# Editing an antibody against the antirestriction protein ArdR

The target is ArdR from the Pseudomonas syringae group: MQQLIEALRSTAAKWRAGNLEYREGVVLIWQGAVYGWKDSLRDPSDENPGVYAVNETDHIFIAEGGDECNGAKCWVAAVLDNK

The starting binder is an antibody Fv, numbered sequentially along each chain: VH: QVQLQESGPGLVKPSETLSLTCTVSGGSISSSFQYFGWIRQPPGKGLEWIGSIFNFGRIQYNPSLKSRVTISVDTSKNQFSLKMNSMTAADTAVYYCARDHDKPRRTKELRPNGWFEYWGQGTLVTVSS VL: QSALTQPPSVSGAPGQRVAISCTGSSANSRAFTNVHWYQQLPRTAPKLLIYGNDKRPSGVPDRFSGSQSGTSASLVITGLQPEDEADYFCQSGDIRSLTVVFGTGTKVTVL

Modelled complex:
Amino acid sequence: MQQLIEALRSTAAKWRAGNLEYREGVVLIWQGAVYGWKDSLRDPSDENPGVYAVNETDHIFIAEGGDECNGAKCWVAAVLDNK
Amino acid sequence: QVQLQESGPGLVKPSETLSLTCTVSGGSISSSFQYFGWIRQPPGKGLEWIGSIFNFGRIQYNPSLKSRVTISVDTSKNQFSLKMNSMTAADTAVYYCARDHDKPRRTKELRPNGWFEYWGQGTLVTVSS
Amino acid sequence: QSALTQPPSVSGAPGQRVAISCTGSSANSRAFTNVHWYQQLPRTAPKLLIYGNDKRPSGVPDRFSGSQSGTSASLVITGLQPEDEADYFCQSGDIRSLTVVFGTGTKVTVL
């Protein structure tokens, strides 16, 4: 879990460093690679279940529920415990 | 104006490897907003997608061709390339490179568009002894 | 992998209306939500005609229109002109997987 979180944050930060005008919103990651960006954490049905989203403050969300035909049902925080 | 041009041999012997290059002008291949593809068309037949790359570093291949196809990028030359192993007569076709639609800088989302607005002229590749 | 099904040909007289269907296989029926259309004149590269089901790029006449419902899409040409004689291909793709599938193609003949 922690190593995955660090990899996702690093991957998103690398993308944002090359795309400075996109400082807000979420970076979309599938199977370890950035495939897109959205201005906010919205519309989970646009994404496959299992897509990660990394916001501007390095919080991580995963698209959950649904299926490949209909897309995901919701965004869920990948780390629910903020200890 | 974005322009694409295919280059490579017009004749390939059976079992050999095809190597094609697409040169992009009027825009950078390393832009994070763009999706590039290879499509082929056998004479008198329809279009077949071979594979694509988008500048986030993701490559996708047609599953029926995946075992013998490689797509690569040379950003210093503003080019992307197709390599296809084990060519047969069935691979005789016009080969096109193509790019998706331009995206506005300030948008609510970025992702590959998945349709091709800019096409090269195509290059005929004949597989013959 | 599976091509989208189109009729092999359609025909019409100048000024008439023709429609071209594009139908997904049962494997693609639930993901058939974004369809694009290309016109290919003889010995030329394909040209984007319709994208995102019903949107026309700049320079495409409004006599070309597209629609989508369920597992089927349609390209309609009204006011058919002799220069519309060409091959037409639909295309779908999954924006999540970035895969591309072309239709089998339809030859439009102007009588």
């Amino acid at each position: 879990m922690q190593q995955l979180i660090e990899a996702l944050r690093s991957t998103a930060a690398k993308w944002r460093a090359g795309n400075l005008e996109y400082r807000e919103g979420v970076v979309l990651i599938w199977q370890g690679a950035v495939y897109g960006w959205k201005d906010s954490l919205r519309d989970p049905s646009d994404e496959n279940p299992g897509v990660y989203a990394v916001n501007e403050t390095d919080h991580i969300f995963i698209a959950e529920g649904g299926d490949e035909c209909n897309g995901a049902k919701c965004w869920v925080a990948a780390v629910l415990d903020n200890k | 104006q974005v322009q694409l041009q295919e280059s490579g041999p017009g004749l390939v012997k059976p079992s050999e490897t095809l190597s094609l290059t697409c040169t992009v002008s009027g825009g950078s291949i390393s832009s994070s907003f763009q999706y590039f593809g290879w499509i082929r068309q056998p004479p008198g037949k329809g279009l077949e997608w071979i594979g694509s790359i988008f500048n986030f570093g993701r490559i996708q291949y047609n599953p029926s061709l995946k075992s013998r196809v490689t797509i690569s990028v040379d950003t210093s030359k503003n080019q992307f390339s197709l390599k296809m192993n084990s060519m047969t007569a069935a691979d005789t076709a016009v080969y096109y490179c193509a790019r998706d639609h331009d995206k506005p800088r300030r948008t609510k989302e970025l992702r590959p568009n998945g349709w091709f607005e800019y096409w090269g002229q195509g290059t005929l590749v004949t597989v013959s002894s | 992998q599976s091509a989208l099904t189109q009729p092999p040909s359609v025909s019409g007289a100048p000024g008439q209306r023709v429609a071209i269907s594009c139908t997904g296989s049962s494997a693609n029926s639930r993901a058939f939500t974004n369809v694009h259309w290309y016109q290919q004149l003889p010995r030329t590269a394909p040209k984007l005609l319709i994208y995102g089901n019903d949107k026309r790029p700049s320079g495409v006449p409004d006599r070309f229109s597209g629609s989508q419902s369920g597992t089927s899409a349609s390209l309609v040409i009204t006011g058919l002109q002799p220069e519309d004689e060409a091959d037409y291909f639909c295309q779908s793709g999954d924006i999540r997987s970035l895969t591309v599938v072309f239709g089998t193609g339809t030859k439009v003949t102007v009588l």

The site on ArdR spans strand residues Val34 to Lys38, nearby aromatics Trp15, Tyr22 and Trp30, and an acidic stretch at Asp46 and Glu47. Heavy CDR-H3 lies along target Trp37 to Asp39, while light Arg96 reaches target Glu47 and Asn48. All structures and outcomes here are computed rather than measured.

## Light Leu98Phe

How would light Leu98Phe change engagement with ArdR? It strengthens predicted engagement. In CDR-L3, leucine makes no lasting contact, whereas phenylalanine rests against target Trp30 and Tyr35. This aromatic packing plausibly outweighs the hydrogen bonds lost elsewhere. The mutant becomes the incumbent.

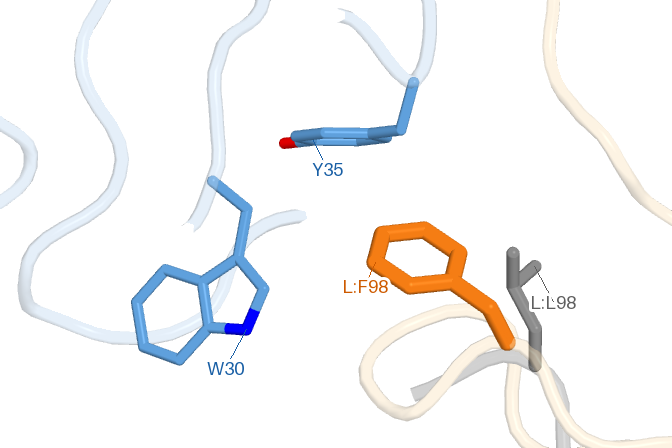
Light Leu98Phe beside target Trp30 and Tyr35, with the old side chain gray, the new one orange and the target blue. These views use one predicted model apiece and draw its polar contacts as dashes; the text goes by what most predictions agree on, which may be fewer bonds.

## Heavy Arg58Leu

Would heavy Arg58Leu compromise the hold? Unlikely; the modelled hold tightens. This CDR-H2 position gives up a hydrogen bond to the backbone of target Trp30 but stays against Tyr35. An uncharged, greasy side chain may suit these aromatic surroundings better. The edit is kept.

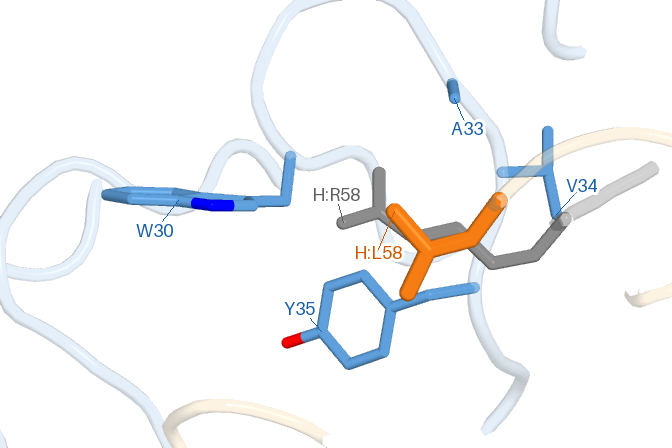
Heavy Arg58Leu near target Trp30, Val34 and Tyr35.

## Heavy Ser32Gly

Does heavy Ser32Gly hold on as well as the incumbent? Yes, about as well, by prediction. The CDR-H1 serine only grazes target Asn19 and Glu21, and glycine still brushes Asn19, so there seems little to lose. The incumbent stays.

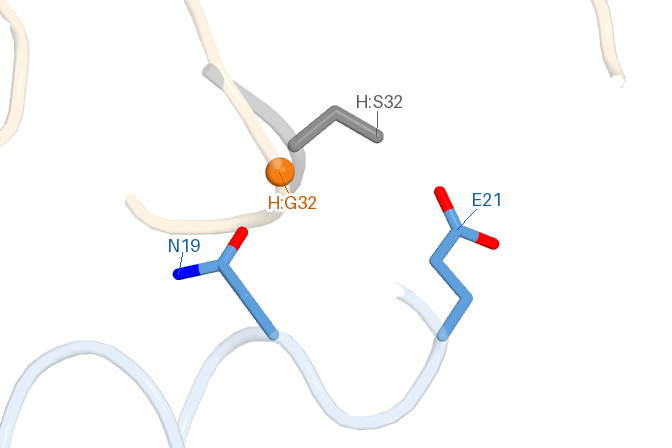
Heavy Ser32Gly near target Asn19 and Glu21.

## Heavy Glu109Arg

Would heavy Glu109Arg strengthen the grip? No, the predicted grip is far weaker. In CDR-H3, glutamate lies against target Lys38, close to the like-charged Asp46. Arginine forms salt bridges with Asp46 and Glu47 but puts positive charge beside Lys38. The pose shifts and heavy Lys108 loses its backbone bond to target Asp39, which may cost more than the bridges return.

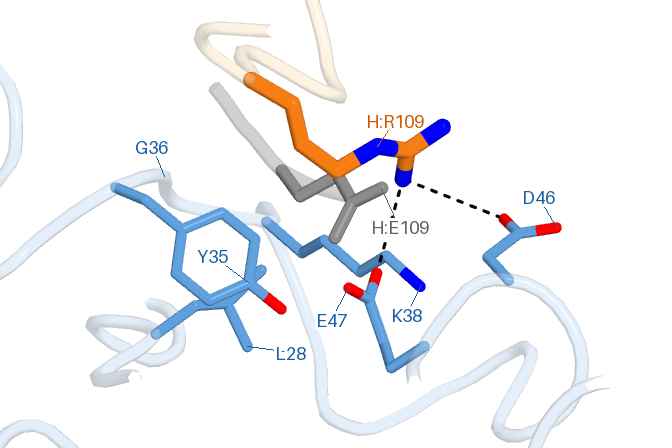
Heavy Glu109Arg near target Lys38, Asp46 and Glu47, with the old binder laid onto the new pose.

## Heavy Lys108Leu

How would heavy Lys108Leu change engagement? Computed engagement is essentially unchanged. Both residues lie against target Asp39 and bond to Asp39 and Arg42 through their own backbone, which needs no particular side chain. Lysine stays.

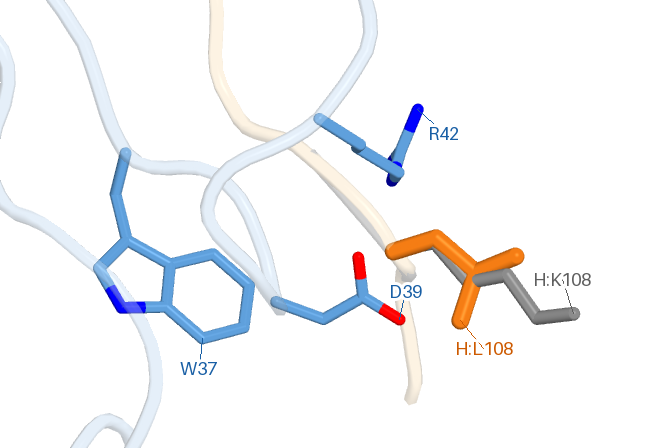
Heavy Lys108Leu beside target Asp39 and Arg42.

## Heavy Phe56Thr

Would heavy Phe56Thr loosen the hold? Unlikely; it is predicted to tighten. The CDR-H2 phenylalanine leans on target Trp15. Threonine instead nestles against target Val34 and hydrogen-bonds to its backbone, and a short, branched side chain with a hydroxyl seems well suited to this strand. This mutant is the new incumbent.

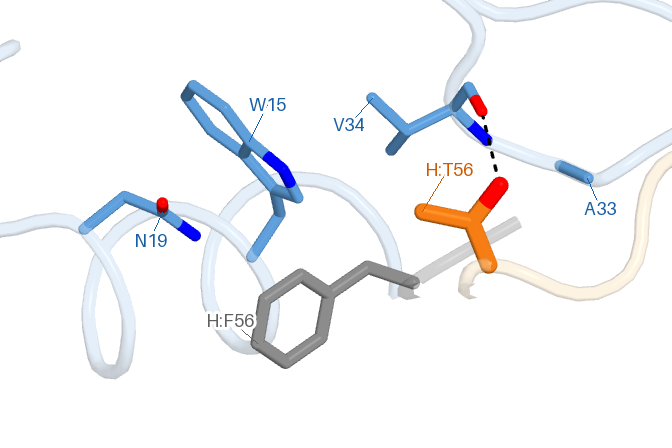
Heavy Phe56Thr near target Trp15 and Val34.

## Heavy Leu110Phe

Does heavy Leu110Phe hold on as well as before? No, far less well in the model. In CDR-H3, leucine fits among target Trp15, Tyr22 and Trp37. Phenylalanine keeps the backbone bond to Trp37 and touches both Tyr22 and Trp37, but loses Trp15. A flat ring may be the wrong shape here, so leucine remains.

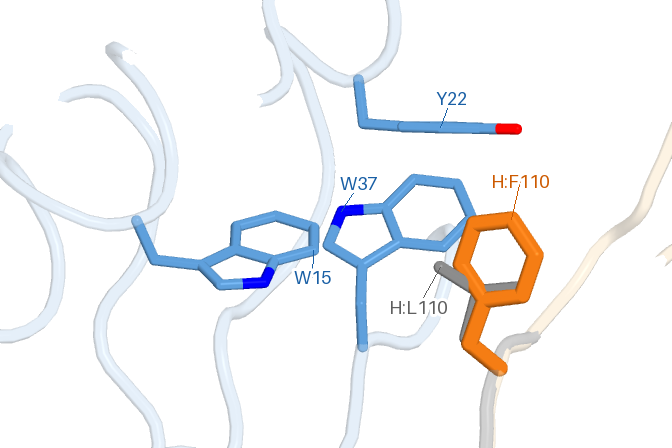
Heavy Leu110Phe among target Trp15, Tyr22 and Trp37.

## Heavy Phe33Trp/Thr107Gly/Leu110Arg

Would heavy Phe33Trp/Thr107Gly/Leu110Arg strengthen the grip? No, the expected grip weakens. In CDR-H1, tryptophan adds target Trp15 and Gly36 to the existing Tyr35 contact. Position 107 is only lightly engaged either way. Arginine at 110 keeps Tyr22 and the backbone bond but no longer packs against either target tryptophan. That loss is a suspect, though the edits cannot be separated. None is kept.

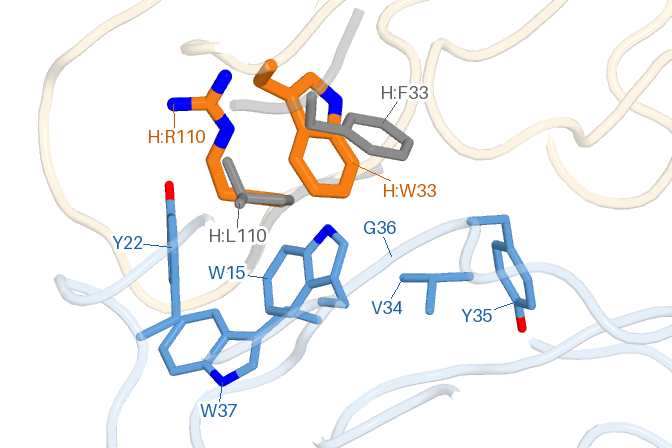
Heavy Leu110Arg and Phe33Trp near target Trp15, Tyr22, Tyr35 and Trp37.

## Light Phe98Ala

How would light Phe98Ala change engagement? It weakens predicted engagement sharply. Alanine cannot replace the ring's contacts with target Trp30 and Tyr35, and the pose shifts. The phenylalanine appears to help seat the antibody, and it stays.

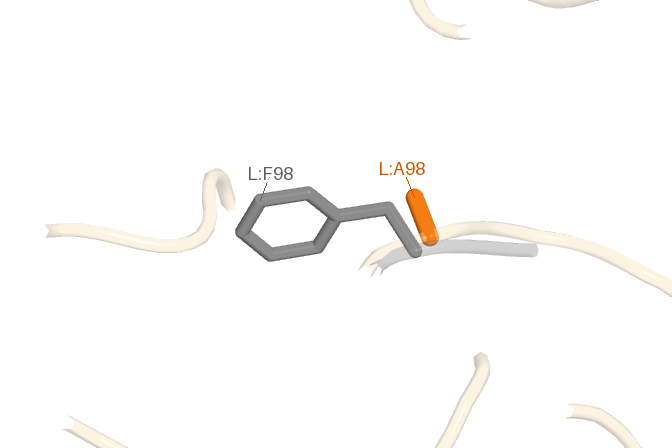
Light Phe98Ala, with the old binder laid onto the new pose.

## Heavy Gln60Leu

Would heavy Gln60Leu compromise the hold? Unlikely; the computed hold stays about the same. Neither side chain at this CDR-H2 position touches ArdR consistently, so added hydrophobicity seems to have nothing to act on. The incumbent stands.

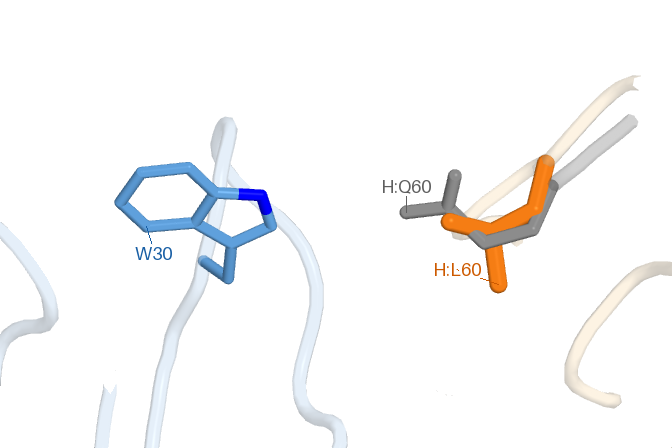
Heavy Gln60Leu with target Trp30.

## Light Phe98Tyr

Does light Phe98Tyr hold on as well as before? No, the predicted hold is much poorer. Tyrosine keeps target Tyr35 but loses Trp30, and light Arg96 comes away from target Gly71. The only addition is a hydroxyl, which may lack room or a good bonding partner. The edit is dropped.

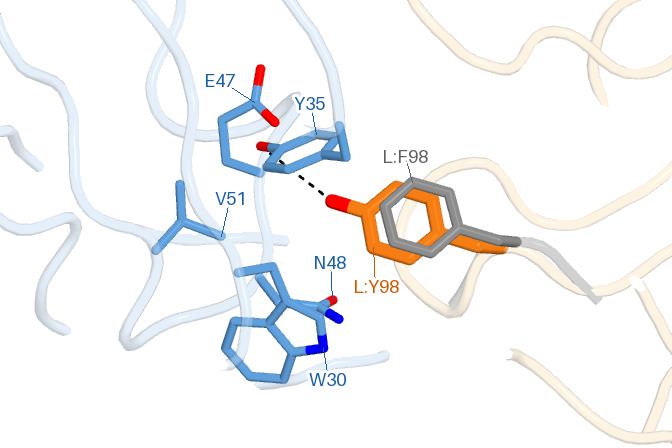
Light Phe98Tyr near target Trp30, Tyr35, Glu47 and Asn48.

## Heavy Lys108Tyr

Would heavy Lys108Tyr strengthen the grip? No, modelled binding stays roughly where it was. Like lysine and leucine, tyrosine preserves the contacts with target Asp39 and Arg42, again suggesting that the backbone does the work. Lysine is retained.

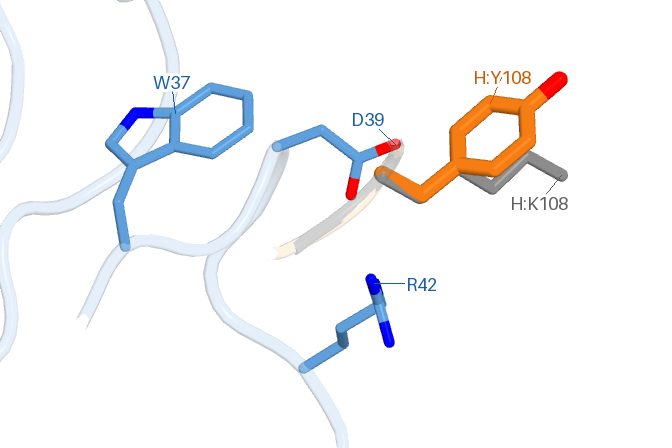
Heavy Lys108Tyr beside target Asp39 and Arg42.

## Heavy Thr56Ala

How would heavy Thr56Ala change engagement? It weakens computed engagement. Alanine loses both the packing and the hydrogen bond at target Val34. Threonine therefore seems to contribute through its own contacts, beyond simply being smaller than phenylalanine, and it stays.

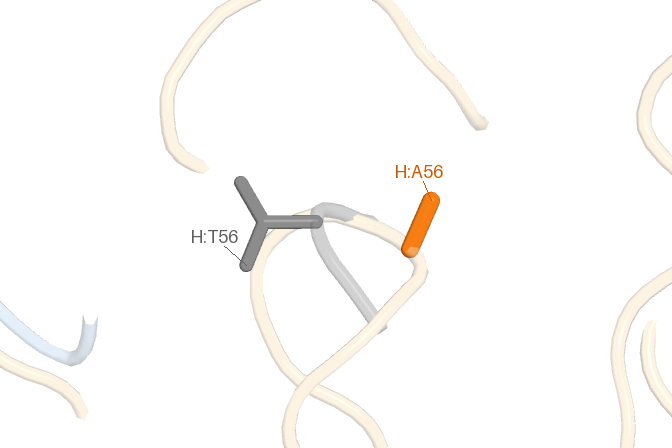
Heavy Thr56Ala, with the old binder laid onto the new pose.

## Heavy Leu110Trp

Would heavy Leu110Trp compromise the hold? Yes, severely, the prediction says. The backbone bond to target Trp37 survives, but packing against Trp15, Tyr22 and Trp37 disappears. Together with the phenylalanine result, this suggests a niche that fits leucine and accommodates rings poorly. The incumbent is unchanged.

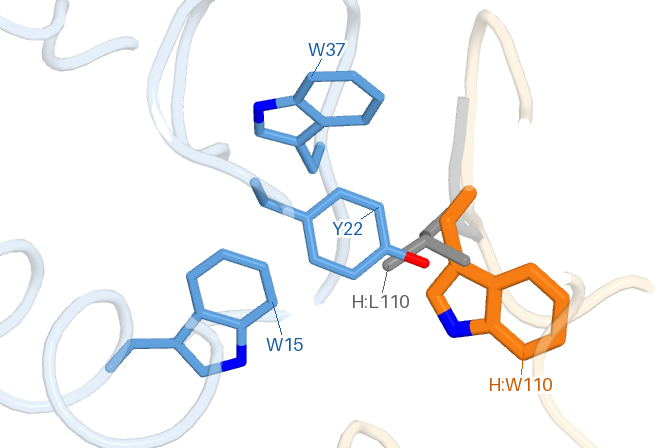
Heavy Leu110Trp near target Trp15, Tyr22 and Trp37.

## Heavy Ser32Gly/Phe33Leu with light Ile95Arg

Does heavy Ser32Gly/Phe33Leu with light Ile95Arg hold on as well as before? Yes, and it is predicted to do better. Where serine only skims target Trp15 and Asn19, the glycine backbone hydrogen-bonds to both. Leucine keeps target Tyr35 and adds Val34. In CDR-L3, arginine gives up isoleucine's contact with target Asp46, while neighboring light Arg96 regains a hydrogen bond to target Asn48.

CDR-H1 may be settling more snugly, but no single edit earns the credit, and Ser32Gly alone made no real difference earlier. All three carry forward.

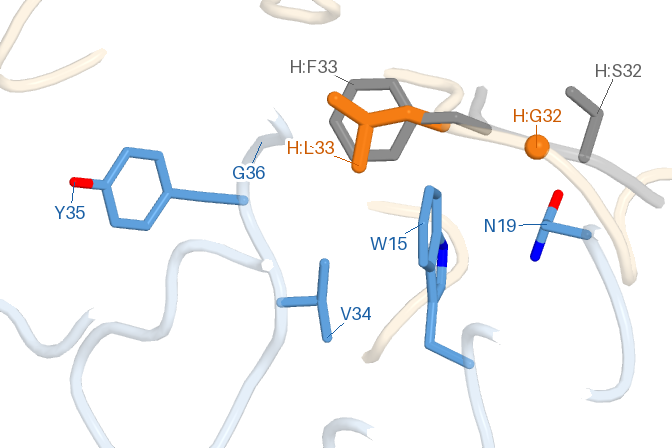
Heavy Phe33Leu and Ser32Gly near target Trp15, Asn19, Val34 and Tyr35.

## Heavy Gly32Arg

Would heavy Gly32Arg strengthen the grip? No, predicted binding is about level. Arginine keeps both backbone bonds and adds packing and a hydrogen bond at target Tyr22. Light Arg96 loses its bond to target Asn48, perhaps offsetting that gain. Glycine stays.

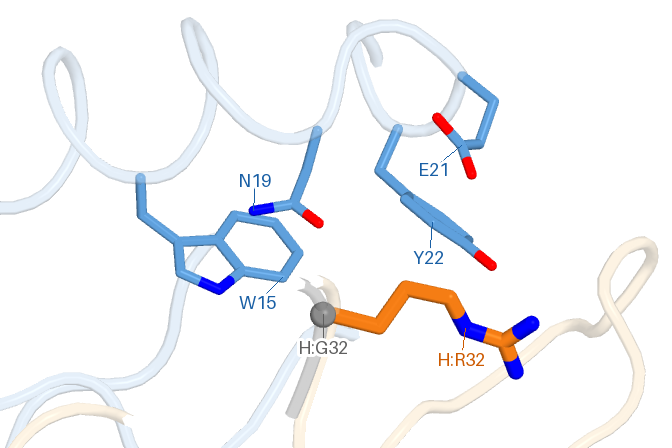
Heavy Gly32Arg near target Trp15, Asn19 and Tyr22.

## What ArdR wants from a binder

The best design carries heavy Ser32Gly/Phe33Leu/Phe56Thr/Arg58Leu and light Ile95Arg/Leu98Phe. It has a confidently modelled interface and is predicted to bind far better than the start: VH: QVQLQESGPGLVKPSETLSLTCTVSGGSISSGLQYFGWIRQPPGKGLEWIGSIFNTGLIQYNPSLKSRVTISVDTSKNQFSLKMNSMTAADTAVYYCARDHDKPRRTKELRPNGWFEYWGQGTLVTVSS VL: QSALTQPPSVSGAPGQRVAISCTGSSANSRAFTNVHWYQQLPRTAPKLLIYGNDKRPSGVPDRFSGSQSGTSASLVITGLQPEDEADYFCQSGDRRSFTVVFGTGTKVTVL

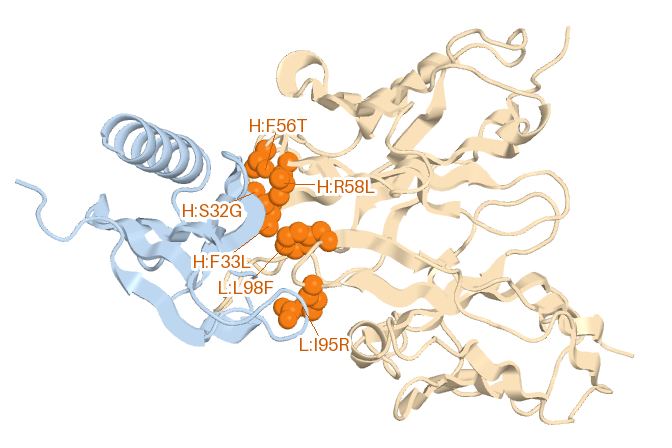
The final complex, with ArdR pale blue, the antibody pale orange and the changed side chains as orange spheres.

The predictions favor well-fitted hydrophobic side chains against ArdR's aromatics. Heavy position 110 prefers leucine among target Trp15, Tyr22 and Trp37. Light 98 prefers phenylalanine by target Tyr35, and heavy 58 prefers leucine to arginine by target Trp30. Heavy Leu33 and Phe54 also cover Tyr35, while heavy 56 favors threonine, which packs and hydrogen-bonds at target Val34.

Backbone bonds anchor heavy 32 and 108, and both tolerate varied side chains. Heavy Arg111 and light Arg96, never edited, meet the target around Glu47, and heavy Glu109 sits against target Lys38.

The predictions argue against reversing the charge at heavy 109, putting large rings at heavy 110, shrinking heavy 56 or light 98 to alanine, and adding a hydroxyl to the ring at light 98.